Scientist: The target is phosphoribosylpyrophosphate synthetase from Bacteroidota: MSNEYAKNERDNIEKYQAKGYTSNFSVVDGKLVDVEEKTKYTPQQVFVVEEHRYEGMSNPSDMSILYVIKTEDNNKGTALIGYGPTGNLNAAEFFKDIPKENYNN

The starting design is a 79-residue minibinder: PPLSRSERDVYFMIVFSYFGKRLKKMLEEGRITEEQEKSFLYLLRYLWEYYVKEGLFYNEKDVKKFLEFVKELVEELIQ

What is the site like?

Colleague: The target's strands carry charged E51, R53 and E55 alongside M63, I65 and Y67. Loops supply the stretches around P60 and Y83, and helices add L89, A92, F95, K96 and K100. All structures and binding outcomes here are computed, not measured. Each round tries a substitution on the template, meaning the best design so far. Initially that is the starting design, which has no reliable placement on the target.

Scientist: Could you tell me whether I14H improves this binder's affinity?

Colleague: No, predicted affinity drops. A hydrophobic side chain on binder helix 1 becomes a more polar ring, but neither version docks convincingly, so contacts can't explain the loss.

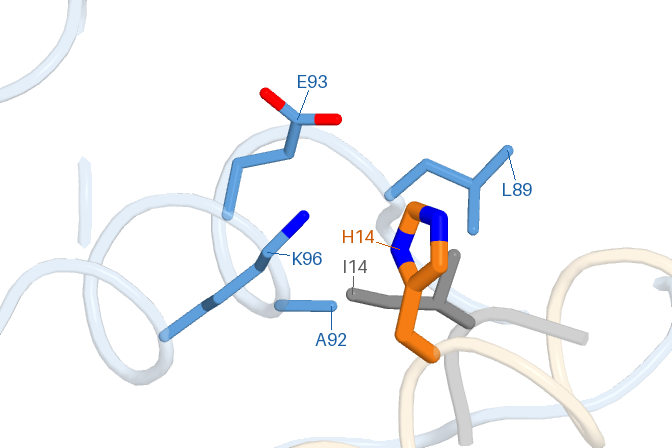
I14H near target L89, A92, E93 and K96, with the old side chain gray, the new one orange and target residues blue. Throughout, dashed lines are the polar contacts of just the one model drawn; the text counts only contacts that most of the models share.

Scientist: What's the binding verdict on I14W?

Colleague: Unfavorable: weaker predicted binding. A bulky aromatic ring leaves the placement just as uncertain. Histidine and tryptophan both fare worse than isoleucine, so the position may prefer an aliphatic shape.

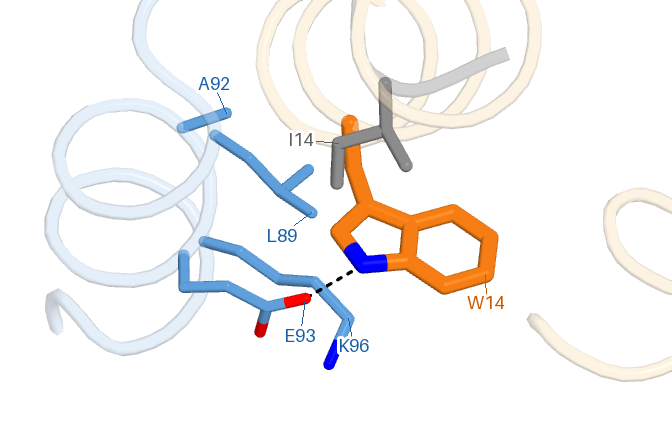
I14W with target L89, A92, E93 and K96.

Scientist: How does E60D affect the thermodynamic favorability of binding?

Colleague: It is predicted to be essentially unaffected. This helix 3 substitution shortens the side chain and keeps its negative charge. There is still no dependable pose to interpret, and the starting design remains the template.

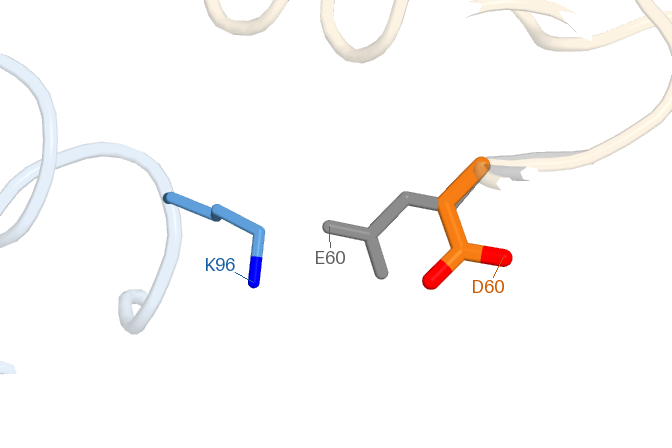
E60D beside target K96.

Scientist: What happens to affinity when F12R is introduced?

Colleague: Predicted affinity rises sharply, and this becomes the template. With arginine replacing phenylalanine on helix 1, the binder takes a credible pose. R12 only grazes target Y83, which hardly explains so large a gain. A flexible, positive side chain may suit this partly polar surface better than a hydrophobic ring.

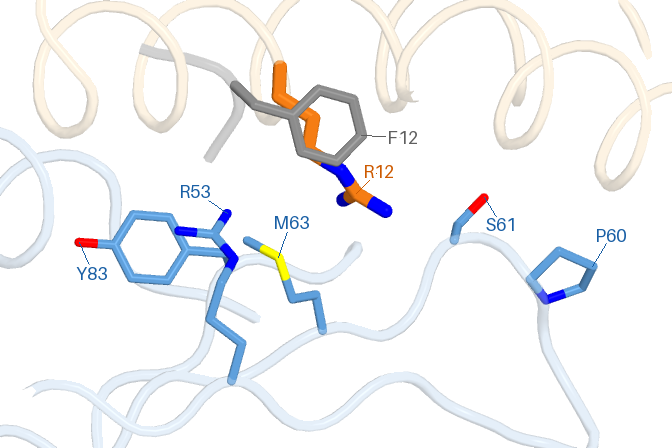
F12R among target R53, P60, S61, M63 and Y83.

Scientist: Does M13Q improve binding, or is it a liability?

Colleague: It's a severe liability in the predictions. M13 on helix 1 rests against target Y83 and A92, whereas the glutamine variant has no settled placement. The side chains are similar in length, so the likely problem is a polar amide on a hydrophobic patch.

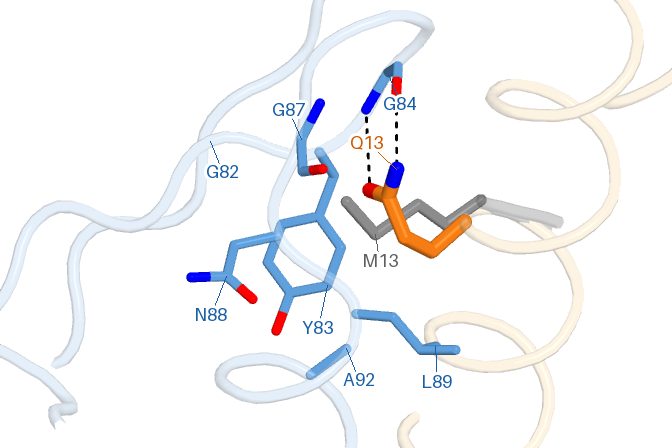
M13Q near target Y83, G84, L89 and A92.

Scientist: Does F16M strengthen the binder's hold on the target?

Colleague: No, modelled binding gets much weaker. F16 on helix 1 has no consistent target contact in this template, while methionine reaches target M63 and Y83. Those added contacts don't account for the result, and they show that touching more of the target need not help.

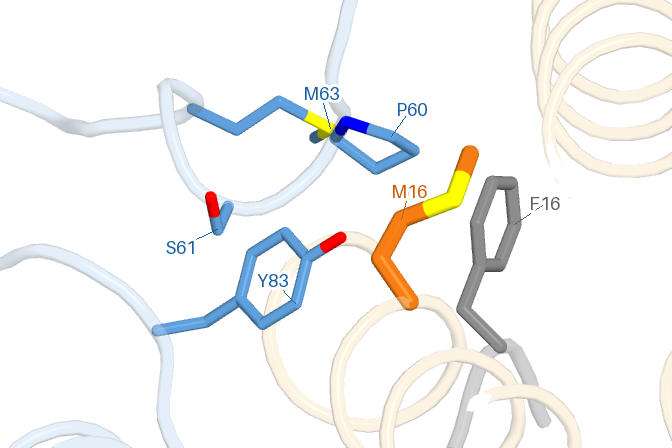
F16M with target P60, S61, M63 and Y83.

Scientist: Can you tell me whether D9N improves affinity?

Colleague: Yes, predicted affinity improves greatly. D9 on helix 1 forms a salt bridge with target R53 but also sits close to the negative target E51. Neutral asparagine gives up the bridge, hydrogen-bonds to E51 and keeps the packing against target I65. Turning repulsion into a hydrogen bond apparently outweighs the lost bridge. The template now carries D9N+F12R.

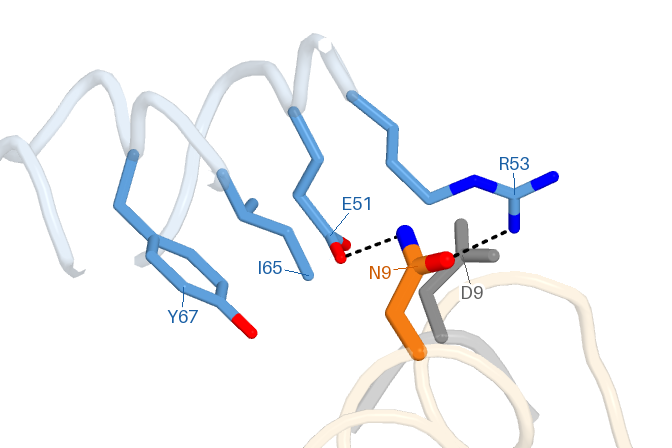
D9N with target E51, R53, I65 and Y67, the old binder laid onto the new pose.

Scientist: What's the verdict on S17K?

Colleague: Unfavorable: far weaker predicted binding. S17 on helix 1 hydrogen-bonds to the backbone of target G84 and lies against target L89. Lysine instead meets target P85 and bonds to the G87 backbone. Elsewhere, binder R5 and N9 lose their hydrogen bonds to target E51, and binder R12 trades packing on target R53 for M63. The long side chain seems to disturb the fit along the helix.

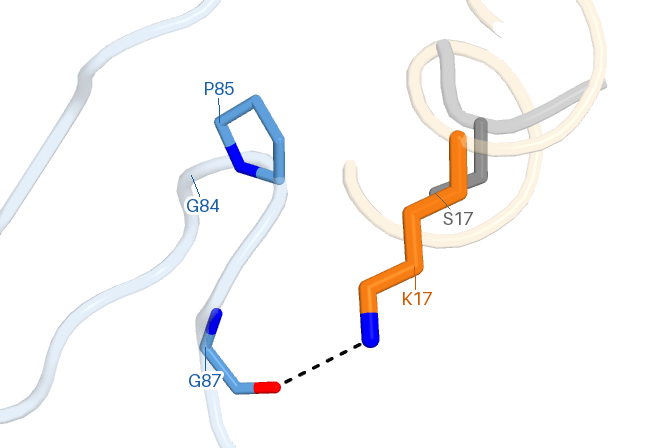
S17K with target G84, P85 and G87, the old binder laid onto the new pose.

Scientist: How is the favorability of binding affected by E7L?

Colleague: It goes down in the predictions. E7 on helix 1 makes a salt bridge with target K100, while leucine finds no lasting partner. Binder I14 also loses contact with target L89. The missing charge pair is the simplest explanation.

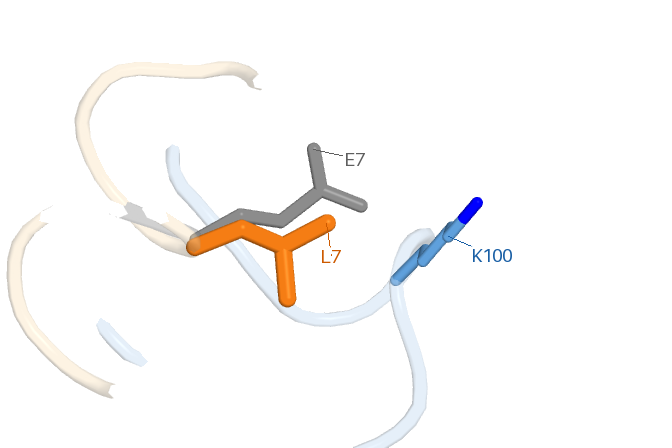
E7L beside target K100.

Scientist: What happens to affinity with Y42R?

Colleague: Computed affinity falls steeply. Y42 on helix 2 hydrogen-bonds to the backbone of target M57 and leans on target P60. With arginine, the binder's position becomes uncertain. Arginine can donate hydrogen bonds, but it probably can't reproduce the fit of an aromatic ring against proline.

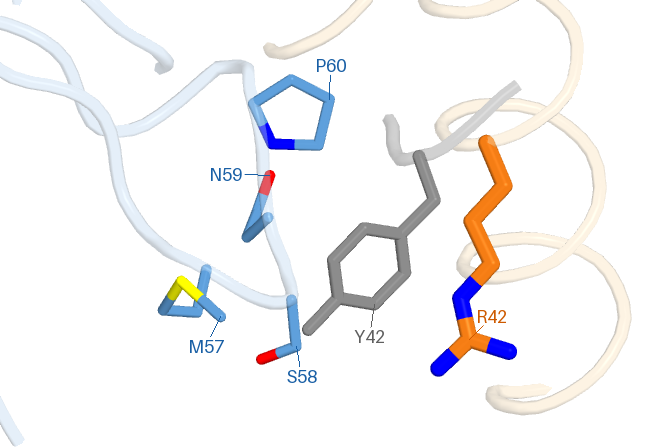
Y42R with target M57, S58, N59 and P60.

Scientist: Is E60W an improvement or a liability?

Colleague: It's a predicted liability. In this template, E60 on helix 3 forms a salt bridge with target K96, and tryptophan makes no stable contact in its place. Binder Y42 gains a hydrogen bond to the backbone of target S58, apparently too little to compensate. A preference for negative charge would also fit the neutral E60D result, though that round had no reliable pose.

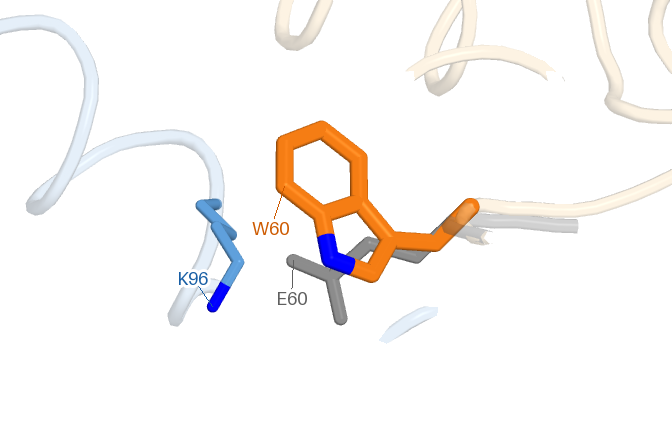
E60W beside target K96.

Scientist: Does I14V strengthen how the binder holds on?

Colleague: No, binding is expected to get weaker. I14 now nestles against target L89 and A92, which the shorter valine only brushes. Together with the earlier histidine and tryptophan results, this suggests the position needs an aliphatic side chain with enough reach.

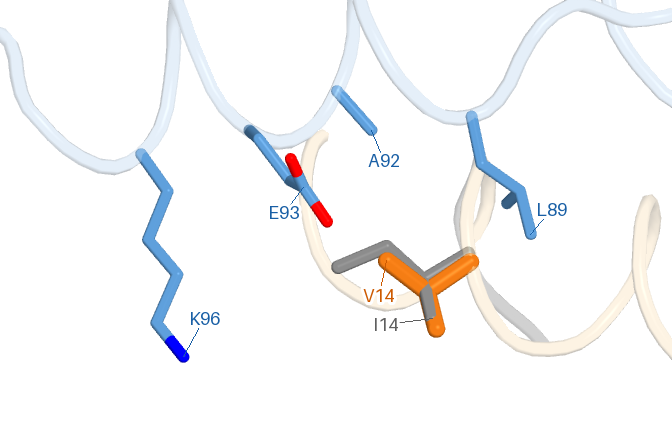
I14V with target L89, A92, E93 and K96.

Scientist: Could you tell me whether R45P improves affinity?

Colleague: No, predicted affinity drops heavily. R45 on helix 2 lies along target E55, forms a salt bridge with it and hydrogen-bonds to the backbone of target G56. Proline keeps none of this. The pose shifts, separating binder I14 from target L89 and binder E49 from the like-charged target E55. Proline also tends to disrupt helices, so the cost may combine lost contacts with backbone strain.

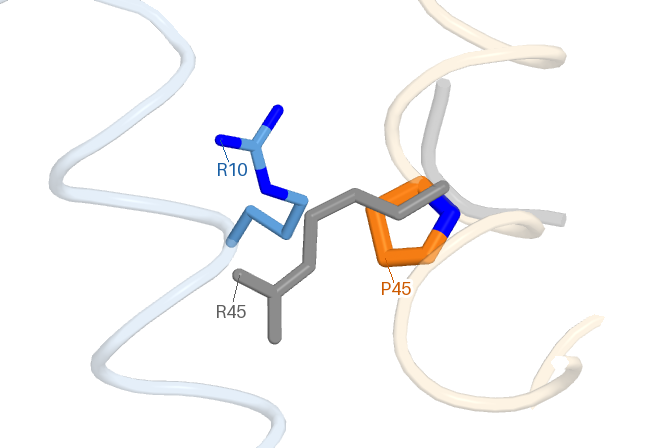
R45P with target R10, the old binder laid onto the new pose.

Scientist: What's the binding verdict on Y42M?

Colleague: Unfavorable: much weaker modelled binding. Methionine preserves the contact with target P60 but loses the hydrogen bond to the target's M57 backbone. Since arginine also does poorly, this loop seems to favor tyrosine's combination of a ring and a well-placed hydroxyl.

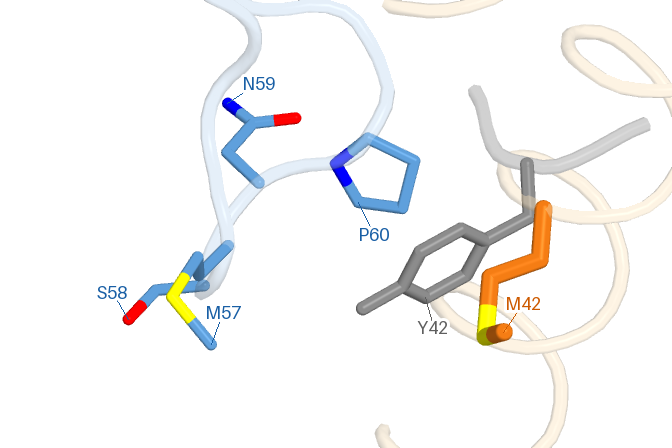
Y42M with target M57, S58, N59 and P60.

Scientist: How does F16L affect the favorability of binding?

Colleague: It is predicted to go down a long way. In the current template, F16 sits against target M63 and Y83, and with leucine there is no trustworthy pose. Leucine and methionine are both hydrophobic and both costly, so the ring's size or flat shape probably matters.

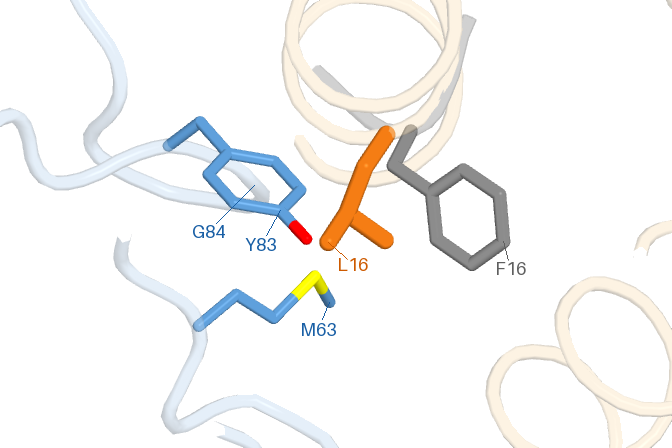
F16L with target M63, Y83 and G84, the variant laid onto the earlier design's pose.

Scientist: What happens to affinity when L41E is introduced?

Colleague: Predicted affinity holds steady. Like L41 on helix 2, glutamate contacts target P60, and it adds a hydrogen bond to the backbone of target S61. Binder K21 also gains contact with target P85. The cost of drawing a charge out of water may cancel these gains. The template keeps leucine.

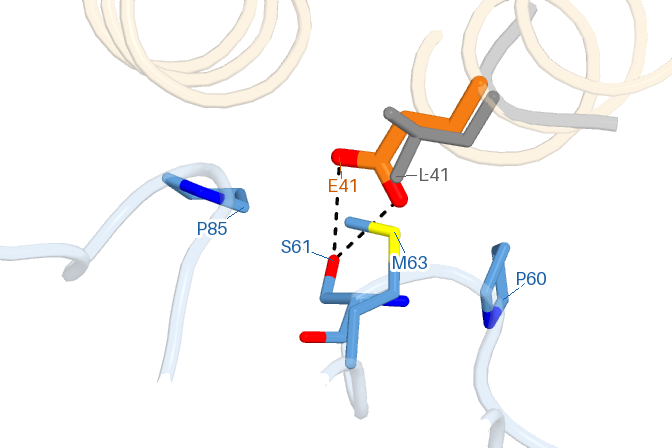
L41E with target P60, S61, M63 and P85.

Scientist: Does R5Q improve binding, or is it a liability?

Colleague: Neither; it's predicted to be neutral. R5 on helix 1 hydrogen-bonds to the backbone of target E51, whereas glutamine only skims that residue. The bond appears to contribute little, and the template is unchanged.

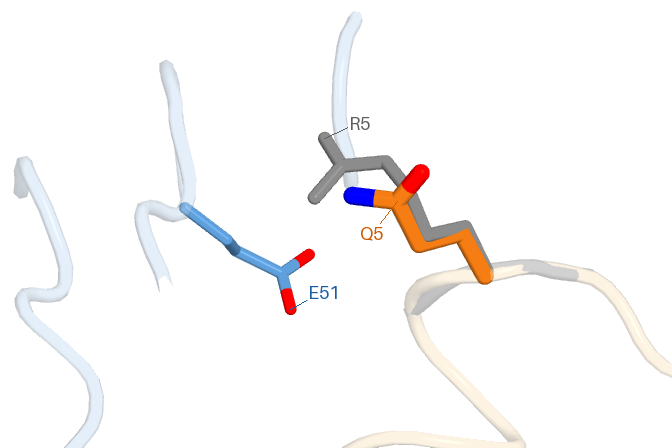
R5Q beside target E51.

Scientist: Does V10D strengthen the binder's grip?

Colleague: No, computed binding gets far weaker. V10 on helix 1 tucks against target F95 and K96, and the aspartate variant no longer docks reliably. Burying a charge against an aromatic ring is probably too costly, even with a lysine nearby.

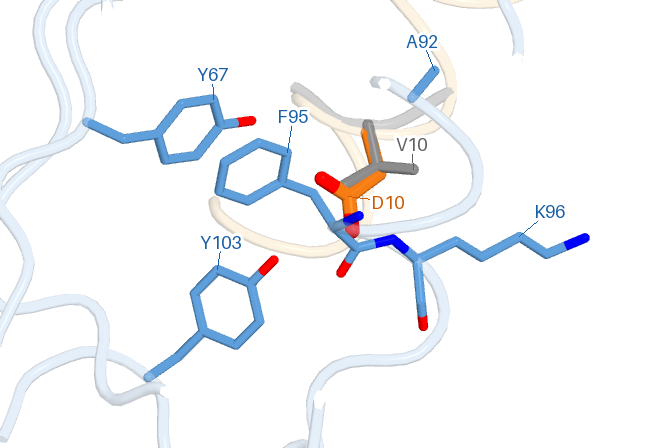
V10D with target Y67, A92, F95, K96 and Y103, the variant laid onto the earlier design's pose.

Scientist: Can you tell me whether S17T improves affinity?

Colleague: Yes, predicted affinity improves, and S17T joins the template. Threonine keeps serine's hydrogen bond to the target's G84 backbone and its contact with L89, and adds packing against target G87, although binder I14 loses touch with L89. The extra methyl group plausibly fills a small space where lysine is too long.

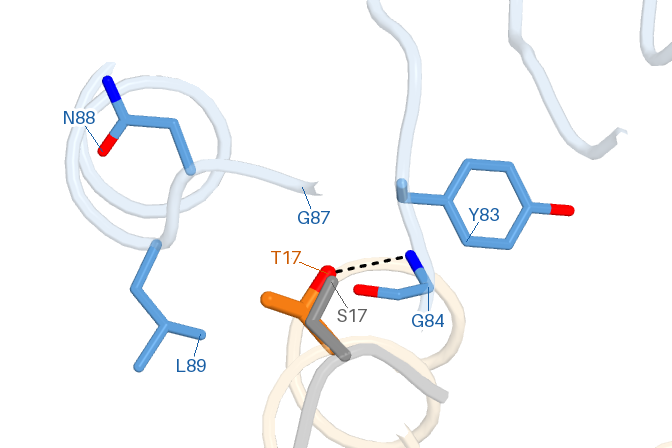
S17T with target Y83, G84, G87, N88 and L89.

Scientist: Which design ranks best overall?

Colleague: The one carrying D9N+F12R+S17T, which has a confidently modelled interface and far better predicted binding than the start: PPLSRSERNVYRMIVFTYFGKRLKKMLEEGRITEEQEKSFLYLLRYLWEYYVKEGLFYNEKDVKKFLEFVKELVEELIQ

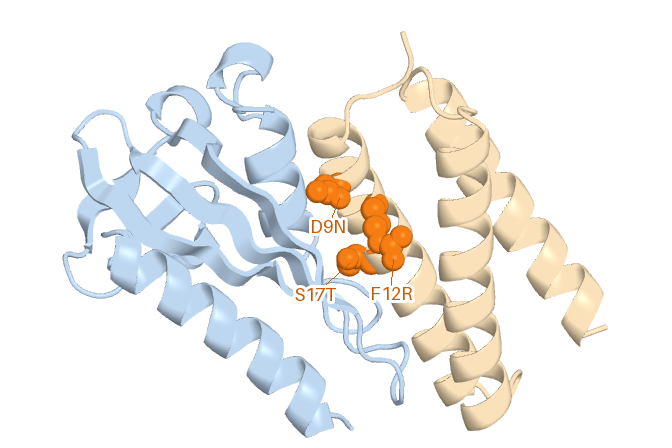
The whole final complex, with the target pale blue, the binder pale orange and side chains that differ from the start as orange spheres.

Scientist: So what does this target want from a binder?

Colleague: The predictions favor a well-fitted hydrophobic face on helix 1. Binder V10 meets target F95 and K96, M13 lies among target I65, Y67, I81, Y83 and A92, and aromatic F16 covers target M63 and Y83. Isoleucine is the best of the residues tried at 14.

Around that face, they favor a neutral amide at 9 to bond with target E51 and a small hydroxyl side chain at 17, preferably threonine, for the target's G84 backbone. Arginine suits 12. In the final model it forms a salt bridge with target E55 and a hydrogen bond with target Y83, despite lying near the positive target R53.

On helix 2, they favor Y42 and R45 to hold the backbone of the target loop around P60, although only proline is compared with R45. Acidic side chains at binder 7 and 60 pair with target K100 and K96, respectively. Binder positions 5 and 41 tolerate the substitutions tried.

The predictions argue against polar replacements at 10 and 13, losing the rings at 16 and 42, an acid at 9, a long side chain at 17 and proline at 45. They reward side chains that match the local shape and charge more consistently than they reward added contacts.